# Pairing a minibinder with a hotdog domain strand

A histidine sits midway along a strand of the target, the bacterial acyl-ACP thioesterase N-terminal hotdog domain-containing protein. A 72-residue minibinder pairs its third strand with that strand and rests a phenylalanine against the histidine.

Target sequence: MEIPRDKTGQLNWDYPNPYTVAIKVLPKEIDQLGHANNRVYLNWIMKAAYAHSESLGLSVDDYLSVGVAMVAKRHELNYIAATFVNDELIIGTWIATNDNRFNSQRKYQIIRRADNKTILRAETDWVSMNTKNGKPQRMPEEFIQCYKPTIFP

Starting binder: MSEEEELEEALERLEKLLKENGLEEFEDGDYYFEFKFKDGTVIFLGAEGAPISFELFMSWLRSFIKELEERQ

Structure prediction before any mutation:
């Protein structure tokens, strides 16, 4: 059965218009208790973050070309529900804040397609960094234009 | 105070605060930490895979300590 492309908009997202990535849970990713380890969840949300950045026009190659990258300073993951082999998960992500100088925050929500249940909520705090010296550097204009917040007070 | 002593003092304070906030276990590396809490929250702190200065890492560490103190 083909999943209709617009059905992800009917899921119980915390905020409108997420960028979405579909994940199918593999046997090697899940332990006996229905949990992936913390690294697996982190890998999933990071895949979504990078895919979203690429869709906005910024890839890893662009970071290397510019000499500045957004570097994750802090992740917070809030595990909510178990997931099982062959679950179809949708990762939604939003740029929550950008101070247009050094700092941006991204939020994530993982929902199980079949029952619309939230599996995990997460956030990442990003810092604009010079890729050679490891010091904060003001965001280039293209970062500011690409990483515009979509969650509004 | 040396950088080593400064880091050790900060880590001792952090460990106490984390336990008071329900820390269950943690793992550490060079300027990178993973904290697991009893309520199911996991926090990763630090720049995995990117070199950062000691001064910057201490700034991030002290900011996190202050955040935990404000939860008291």
């Amino acid at each position: 059965m083909e999943i209709p492309r617009d059905k992800t908009g009917q899921l119980n997202w915390d905020y409108p218009n997420p960028y979405t990535v579909a994940i199918k849970v593999l046997p090697k990713e899940i332990d006996q208790l229905g949990h992936a380890n913390n690294r697996v969840y982190l890998n999933w949300i990071m895949k979504a973050a990078y895919a979203h950045s690429e869709s906005l026009g910024l890839s890893v190659d662009d970071y290397l070309s510019v000499g500045v990258a957004m570097v994750a300073k802090r992740h917070e993951l809030n595990y909510i529900a178990a997931t099982f082999v062959n679950d179809e998960l949708i990762i939604g992500t939003w740029i929550a804040t950008n101070d247009n100088r050094f700092n941006s925050q991204r939020k994530y929500q993982i929902i199980r397609r079949a029952d619309n249940k939230t599996i995990l909520r997460a956030e990442t705090d990003w810092v604009s960094m010079n890729t050679k010296n490891g010091k904060p550097q003001r965001m280039p204009e293209e970062f500011i234009q690409c990483y515009k917040p979509t969650i509004f007070p | 105070m040396s950088e080593e002593e400064e880091l050790e003092e900060a880590l001792e304070r952090l460990e106490k605060l984390l336990k008071e906030n329900g820390l269950e276990e943690f793992e550490d590396g060079d300027y990178y930490f993973e904290f697991k809490f009893k309520d199911g929250t996991v926090i990763f702190l630090g720049a995995e895979g990117a070199p950062i200065s000691f001064e910057l890492f201490m700034s991030w560490l002290r900011s996190f300590i202050k955040e935990l103190e404000e939860r008291q």

All structures and binding effects here are computed, not measured, and may be mistaken. Each mutant is built from and compared with the reference, the best design so far.

## The paired strands and their flanks

Should Ile52 to Asn with Leu56 to Lys bind worse than the starting reference?

Prediction: Yes, far worse. Both original residues lie against target Met129, and Leu56 also meets target Pro136. The mutant finds no reliable pose, probably because polar groups suit this greasy patch poorly.

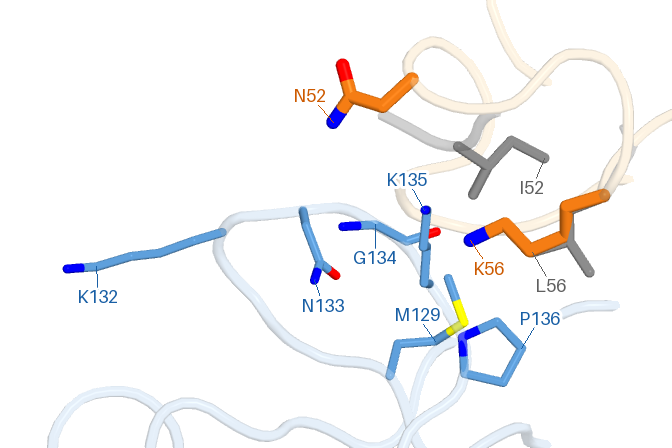
Ile52 to Asn and Leu56 to Lys near target Met129 and Pro136, with old side chains gray, new ones orange and target residues blue. The close-ups each come from a single predicted structure, whose polar contacts are dashed; some don't hold up in repeat predictions, and the text doesn't count them.

Does Phe44 to Ser with Arg71 to Glu damage binding?

Prediction: It does, severely, leaving the binder's placement uncertain. Phe44 nestles among target Asn38, Leu42, His75 and Leu77, a space serine cannot fill. That loss may outweigh any relief of repulsion between binder Arg71 and target Arg74.

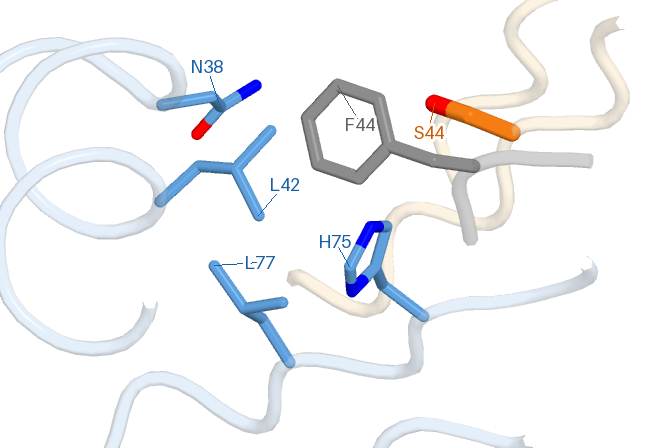
Phe44 to Ser among target Asn38, Leu42, His75 and Leu77.

Does Thr41 to Tyr with Gly46 to Trp outperform the reference?

Prediction: No, it underperforms. Position 41 trades a hydrogen bond to target Asn78 for one to Glu76, and position 46 loses its backbone bond to target Lys73. Binder Glu48 also loses its salt bridge to target Arg39. New contacts elsewhere apparently fail to compensate.

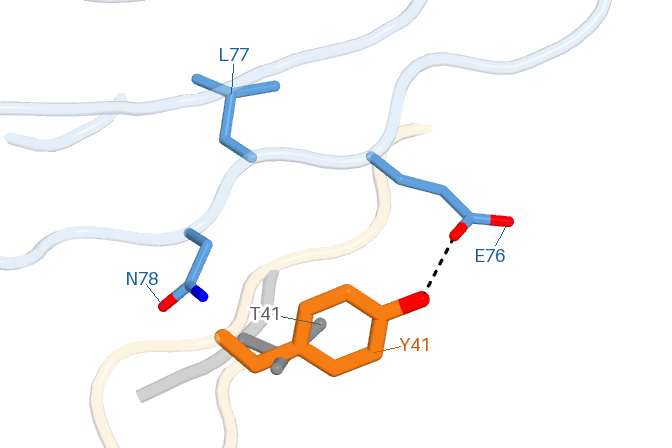
Thr41 to Tyr beside target Glu76 and Asn78.

How would you describe the impact of Gly49 to Asp with Trp60 to Phe?

Prediction: Positive, most likely. Phe60 keeps tryptophan's packing against target Lys73 and Val127, while position 49 still makes no lasting contact. Binder Ser53 gains a hydrogen bond to target Gly134 and packing against Gly134 and Lys135. Either replacement might help the binder settle, and both enter the reference.

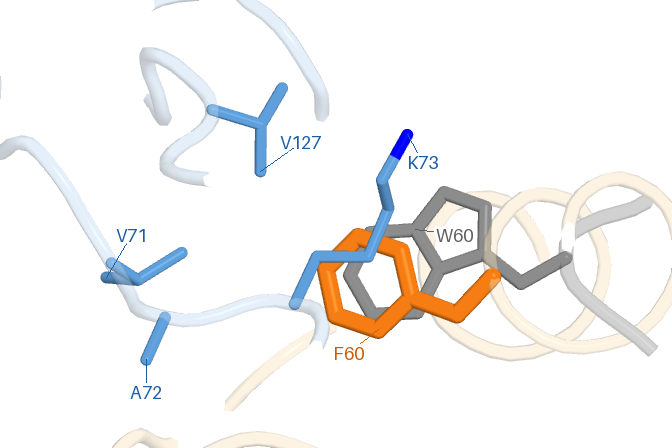
Trp60 to Phe beside target Lys73 and Val127.

How would binding shift with Ile43 to Val and Ala47 to Ile?

Prediction: It would likely weaken sharply. The shorter Val43 keeps target Glu76 but loses Arg74, and Ile47 gives up alanine's light touch on target Val71 and Ala72. Binder Val42 also leaves target Asn38, and binder Ser63 loses its hydrogen bond to target Lys73, suggesting a looser fit.

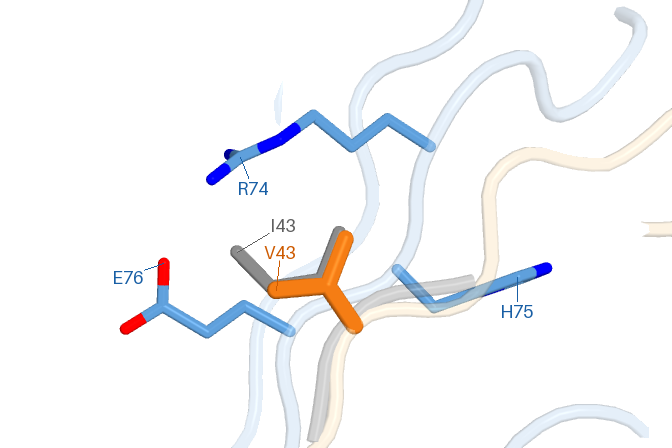
Ile43 to Val beside target Arg74 and Glu76.

Should Val42 to Ser with Gly46 to Tyr bind worse than the reference?

Prediction: Yes, much worse, with no dependable pose. The original residues form backbone bonds to target Leu77 and Lys73, respectively, and Val42 leans on target Asn38 and Tyr79. Serine offers less packing, while tyrosine may crowd the end of the pairing.

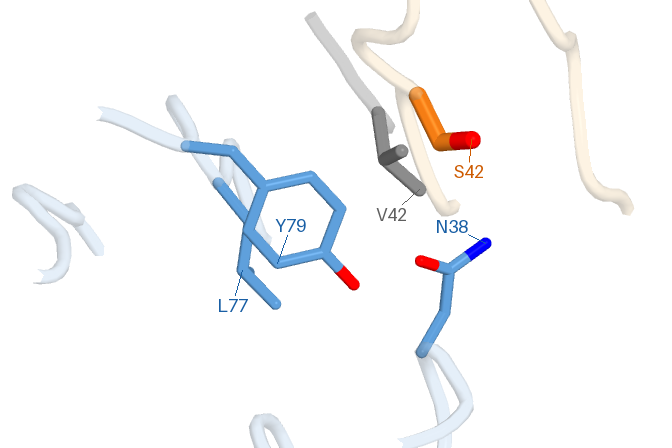
Val42 to Ser near target Asn38, Leu77 and Tyr79.

Does Ile43 to Gln with Leu56 to Lys harm binding?

Prediction: It does, badly, and no clear complex emerges. Ile43 lies across target Arg74 and Glu76, whose carbon stems can support a nonpolar neighbor. Lysine again puts charge where leucine covers target Met129 and Pro136. Both replacements plausibly cost hydrophobic contact.

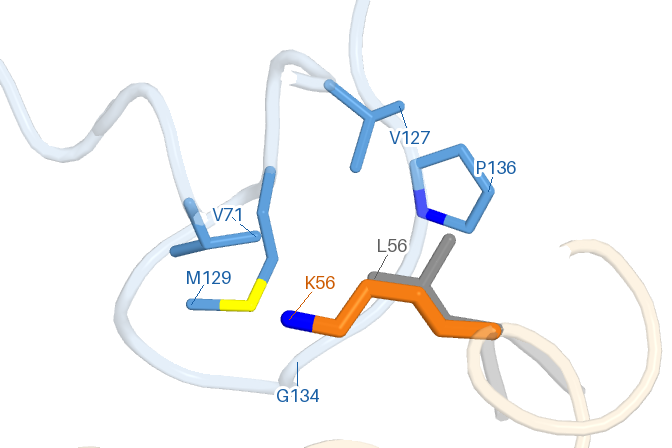
Leu56 to Lys near target Met129 and Pro136.

Does Gly40 to Ile with Pro51 to Ala outperform the reference?

Prediction: No, it falls far short and lacks a settled pose. Gly40 only grazes target Leu77 and Tyr79, as Pro51 does target Met129 and Gly134. These contacts explain little, though glycine and proline may shape the backbone.

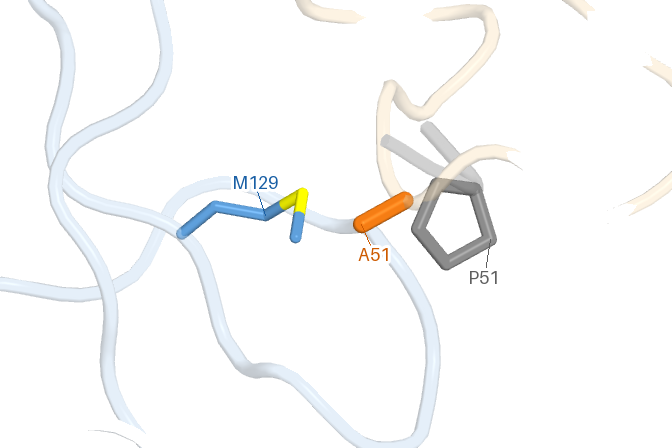
Pro51 to Ala near target Met129.

What is the impact of Ile43 to Asn with Phe44 to Arg?

Prediction: Strongly negative, most likely. The binder cannot be placed reliably. Polar and charged groups presumably substitute poorly for isoleucine over target Arg74 and Glu76, and for the ring against target Leu42 and Leu77.

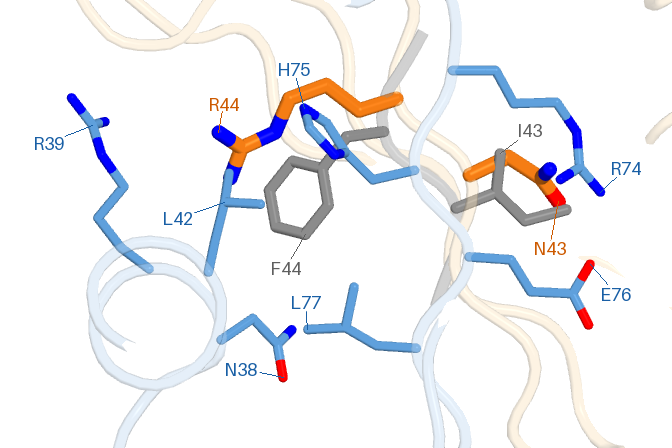
Ile43 to Asn and Phe44 to Arg near target Leu42, Arg74 and Leu77.

How would binding shift with Phe44 to Trp and Leu56 to Val?

Prediction: It would probably weaken greatly. Trp44 keeps phenylalanine's partners, while Val56 retains target Met129 but exchanges Pro136 for Lys135. Binder Glu34 and Val42 lose target Asn38, and binder Ser53 loses its backbone bond to target Gly134. Shape seems to matter alongside hydrophobicity.

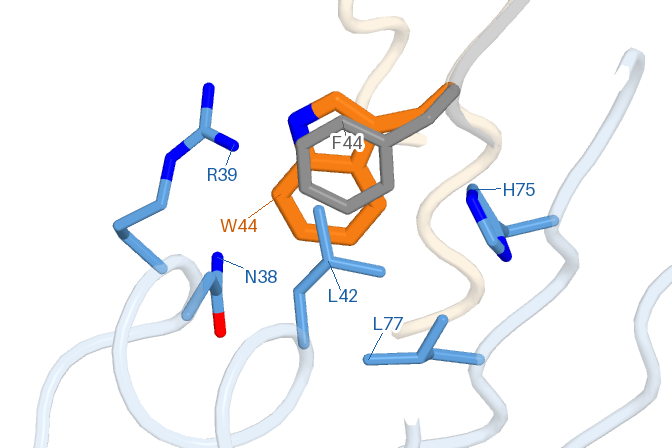
Phe44 to Trp among target Asn38, Leu42, His75 and Leu77.

## The loops and the rim

Should Ser53 to Gln with Glu55 to Arg bind worse than the reference?

Prediction: No, about the same, so the reference stays. Gln53 loses some of serine's contact with target Gly134 but preserves their backbone bond and the packing on target Lys135. Position 55 goes from brushing target Lys135 and Pro136 to no lasting contact, which may explain its tolerance.

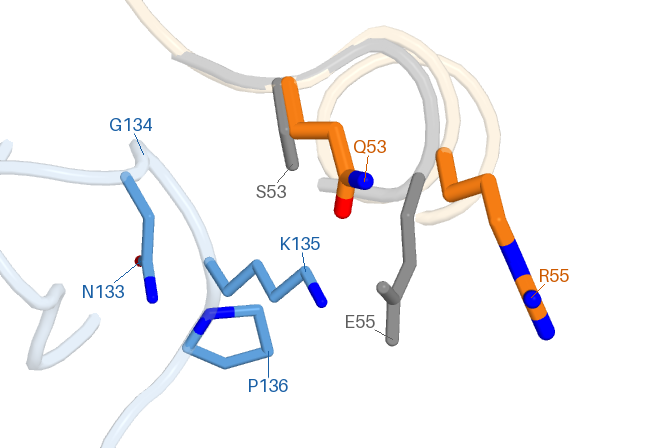
Ser53 to Gln and Glu55 to Arg near target Gly134 and Lys135.

Does Ala47 to Trp with Arg71 to Asp damage binding?

Prediction: It does, heavily, and no trustworthy pose appears. Aspartate should remove the repulsion with target Arg74, but tryptophan may be too large where alanine skims target Val71 and Ala72. Their effects cannot be separated.

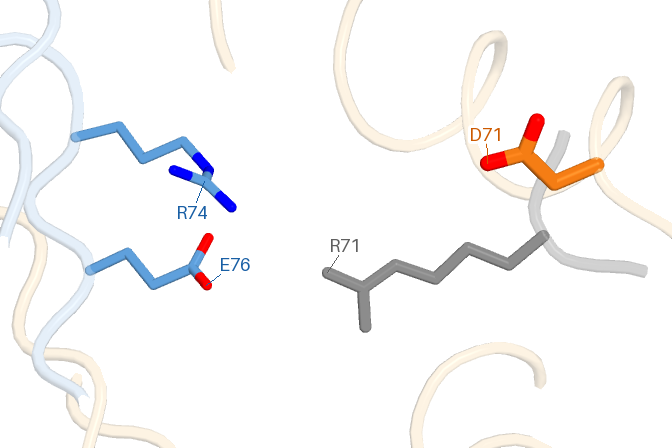
Arg71 to Asp near target Arg74 and Glu76.

Does Ala47 to Pro with Glu48 to Gln outperform the reference?

Prediction: Yes, by a wide margin. Position 48 exchanges its salt bridge to target Arg39 for packing on Leu42 and a hydrogen bond to His75. Binder Tyr32 now rests against that arginine. Pro47 only brushes target Ala72 but may stiffen the loop. Neither replacement earns sole credit, and both join the reference.

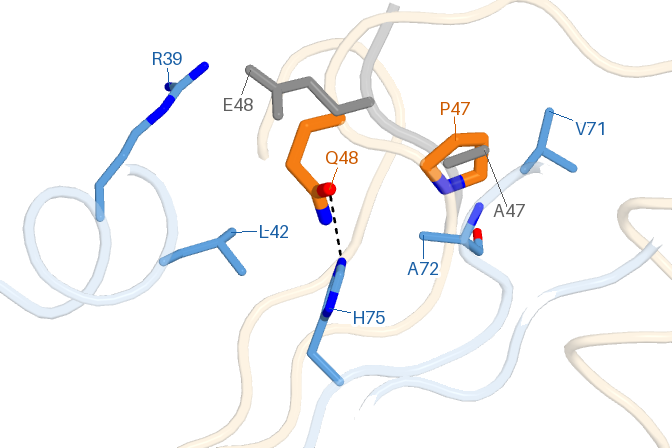
Ala47 to Pro and Glu48 to Gln near target Arg39, Leu42, Ala72 and His75.

## The target helix and the wider interface

How would you describe the impact of Tyr32 to Glu with Lys36 to Asn?

Prediction: Very negative, most likely, with the pose unresolved. Tyr32 both packs against and hydrogen-bonds to target Arg39, whereas Lys36 has no regular target partner, making the lost ring the likelier cause.

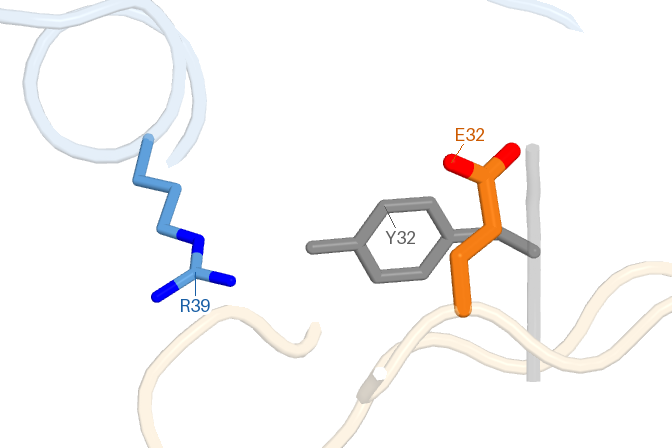
Tyr32 to Glu beside target Arg39.

How would binding shift with Glu12 to Lys and Phe33 to Leu?

Prediction: It would likely weaken. Neither position consistently touches the target before or after, so contacts do not explain this. The binder's own fold may be affected.

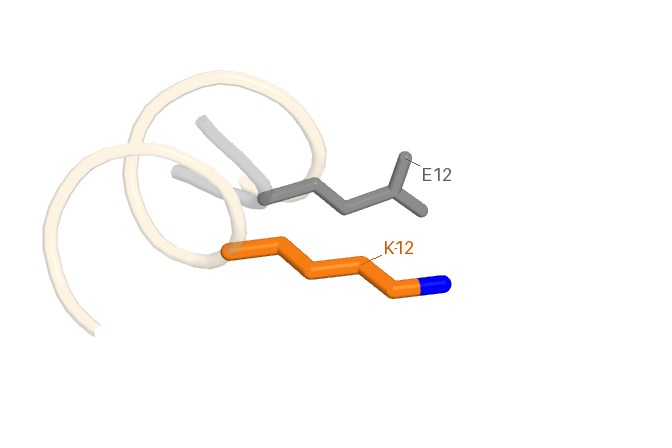
Glu12 to Lys, with no target residue close enough to draw.

Should Phe44 to Asp with Ile52 to Asp bind worse than the reference?

Prediction: Yes, far worse, without a convincing pose. Acids replace the ring against target Leu42 and Leu77 and the isoleucine against target Met129. Burying charges in such places is probably costly.

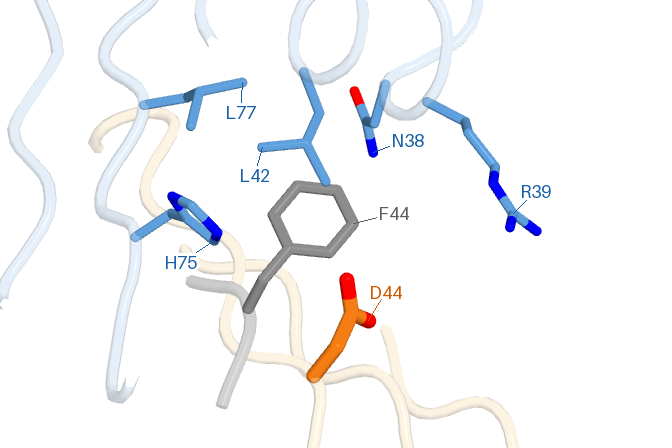
Phe44 to Asp among target Asn38, Leu42, His75 and Leu77.

Does Tyr32 to Glu with Leu56 to Met harm binding?

Prediction: It does, greatly. Glu32 replaces tyrosine's packing and hydrogen bond to target Arg39 with a salt bridge. Met56 adds target Val127 and Lys135 to leucine's partners, while binder Ser53 loses that lysine. The contacts do not readily explain so large a drop.

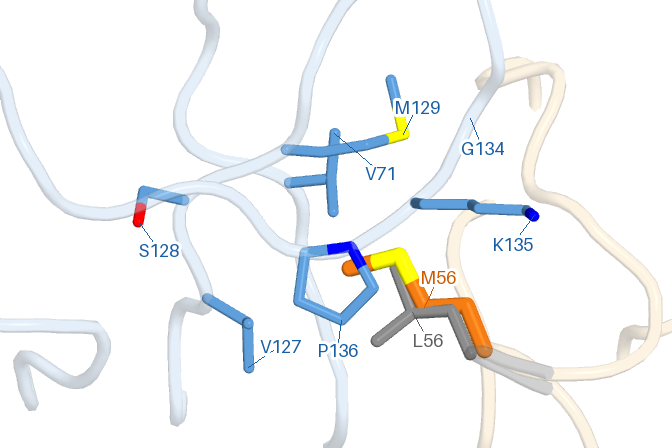
Leu56 to Met near target Val127, Met129, Lys135 and Pro136.

Does Tyr32 to Glu with Leu45 to Gln outperform the reference?

Prediction: No, it trails far behind, with no secure placement. Leu45 scarcely meets target Lys73. Suspicion again falls on losing the ring against target Arg39, although Tyr32 to Glu is never tested alone.

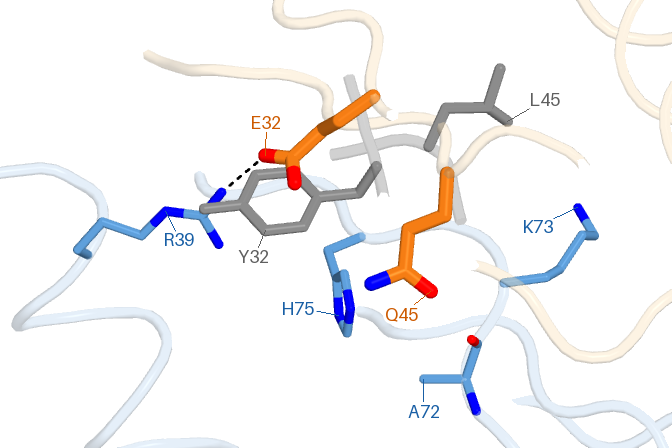
Tyr32 to Glu and Leu45 to Gln near target Arg39 and Lys73.

## The whole interface

The best design carries Ala47 to Pro, Glu48 to Gln, Gly49 to Asp and Trp60 to Phe. Its interface is confidently modelled, and it is predicted to bind far better than the start.

Final binder: MSEEEELEEALERLEKLLKENGLEEFEDGDYYFEFKFKDGTVIFLGPQDAPISFELFMSFLRSFIKELEERQ

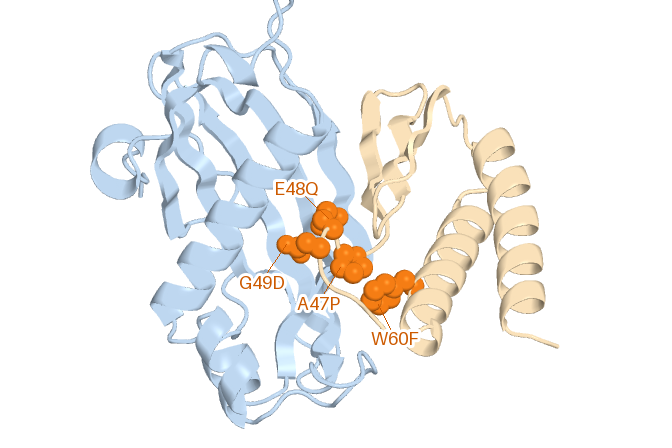
The final complex, with the target pale blue, the binder pale orange and the replaced side chains as orange spheres.

The predictions favor a binder strand whose Val42, Phe44 and adjoining Gly46 pair with the backbone of target Leu77, His75 and Lys73, with phenylalanine at 44 and branched nonpolar side chains at 42 and 43. Alongside, they favor hydrophobic Ile52 and Leu56 over target Met129, and aromatic Phe60 against target Lys73 and Val127. At the rim, they favor Tyr32 against target Arg39, Pro47 with a neutral Gln48 reaching target His75, and a backbone bond from position 53 to target Gly134.

Because replacements come in pairs, these individual preferences are inferences. The predictions argue against polar or charged groups at binder positions 42 to 44, 52 and 56, glutamate at 32, and bulky side chains at 46 or 47. Even swaps between hydrophobic residues call for care at 43, 44 and 56.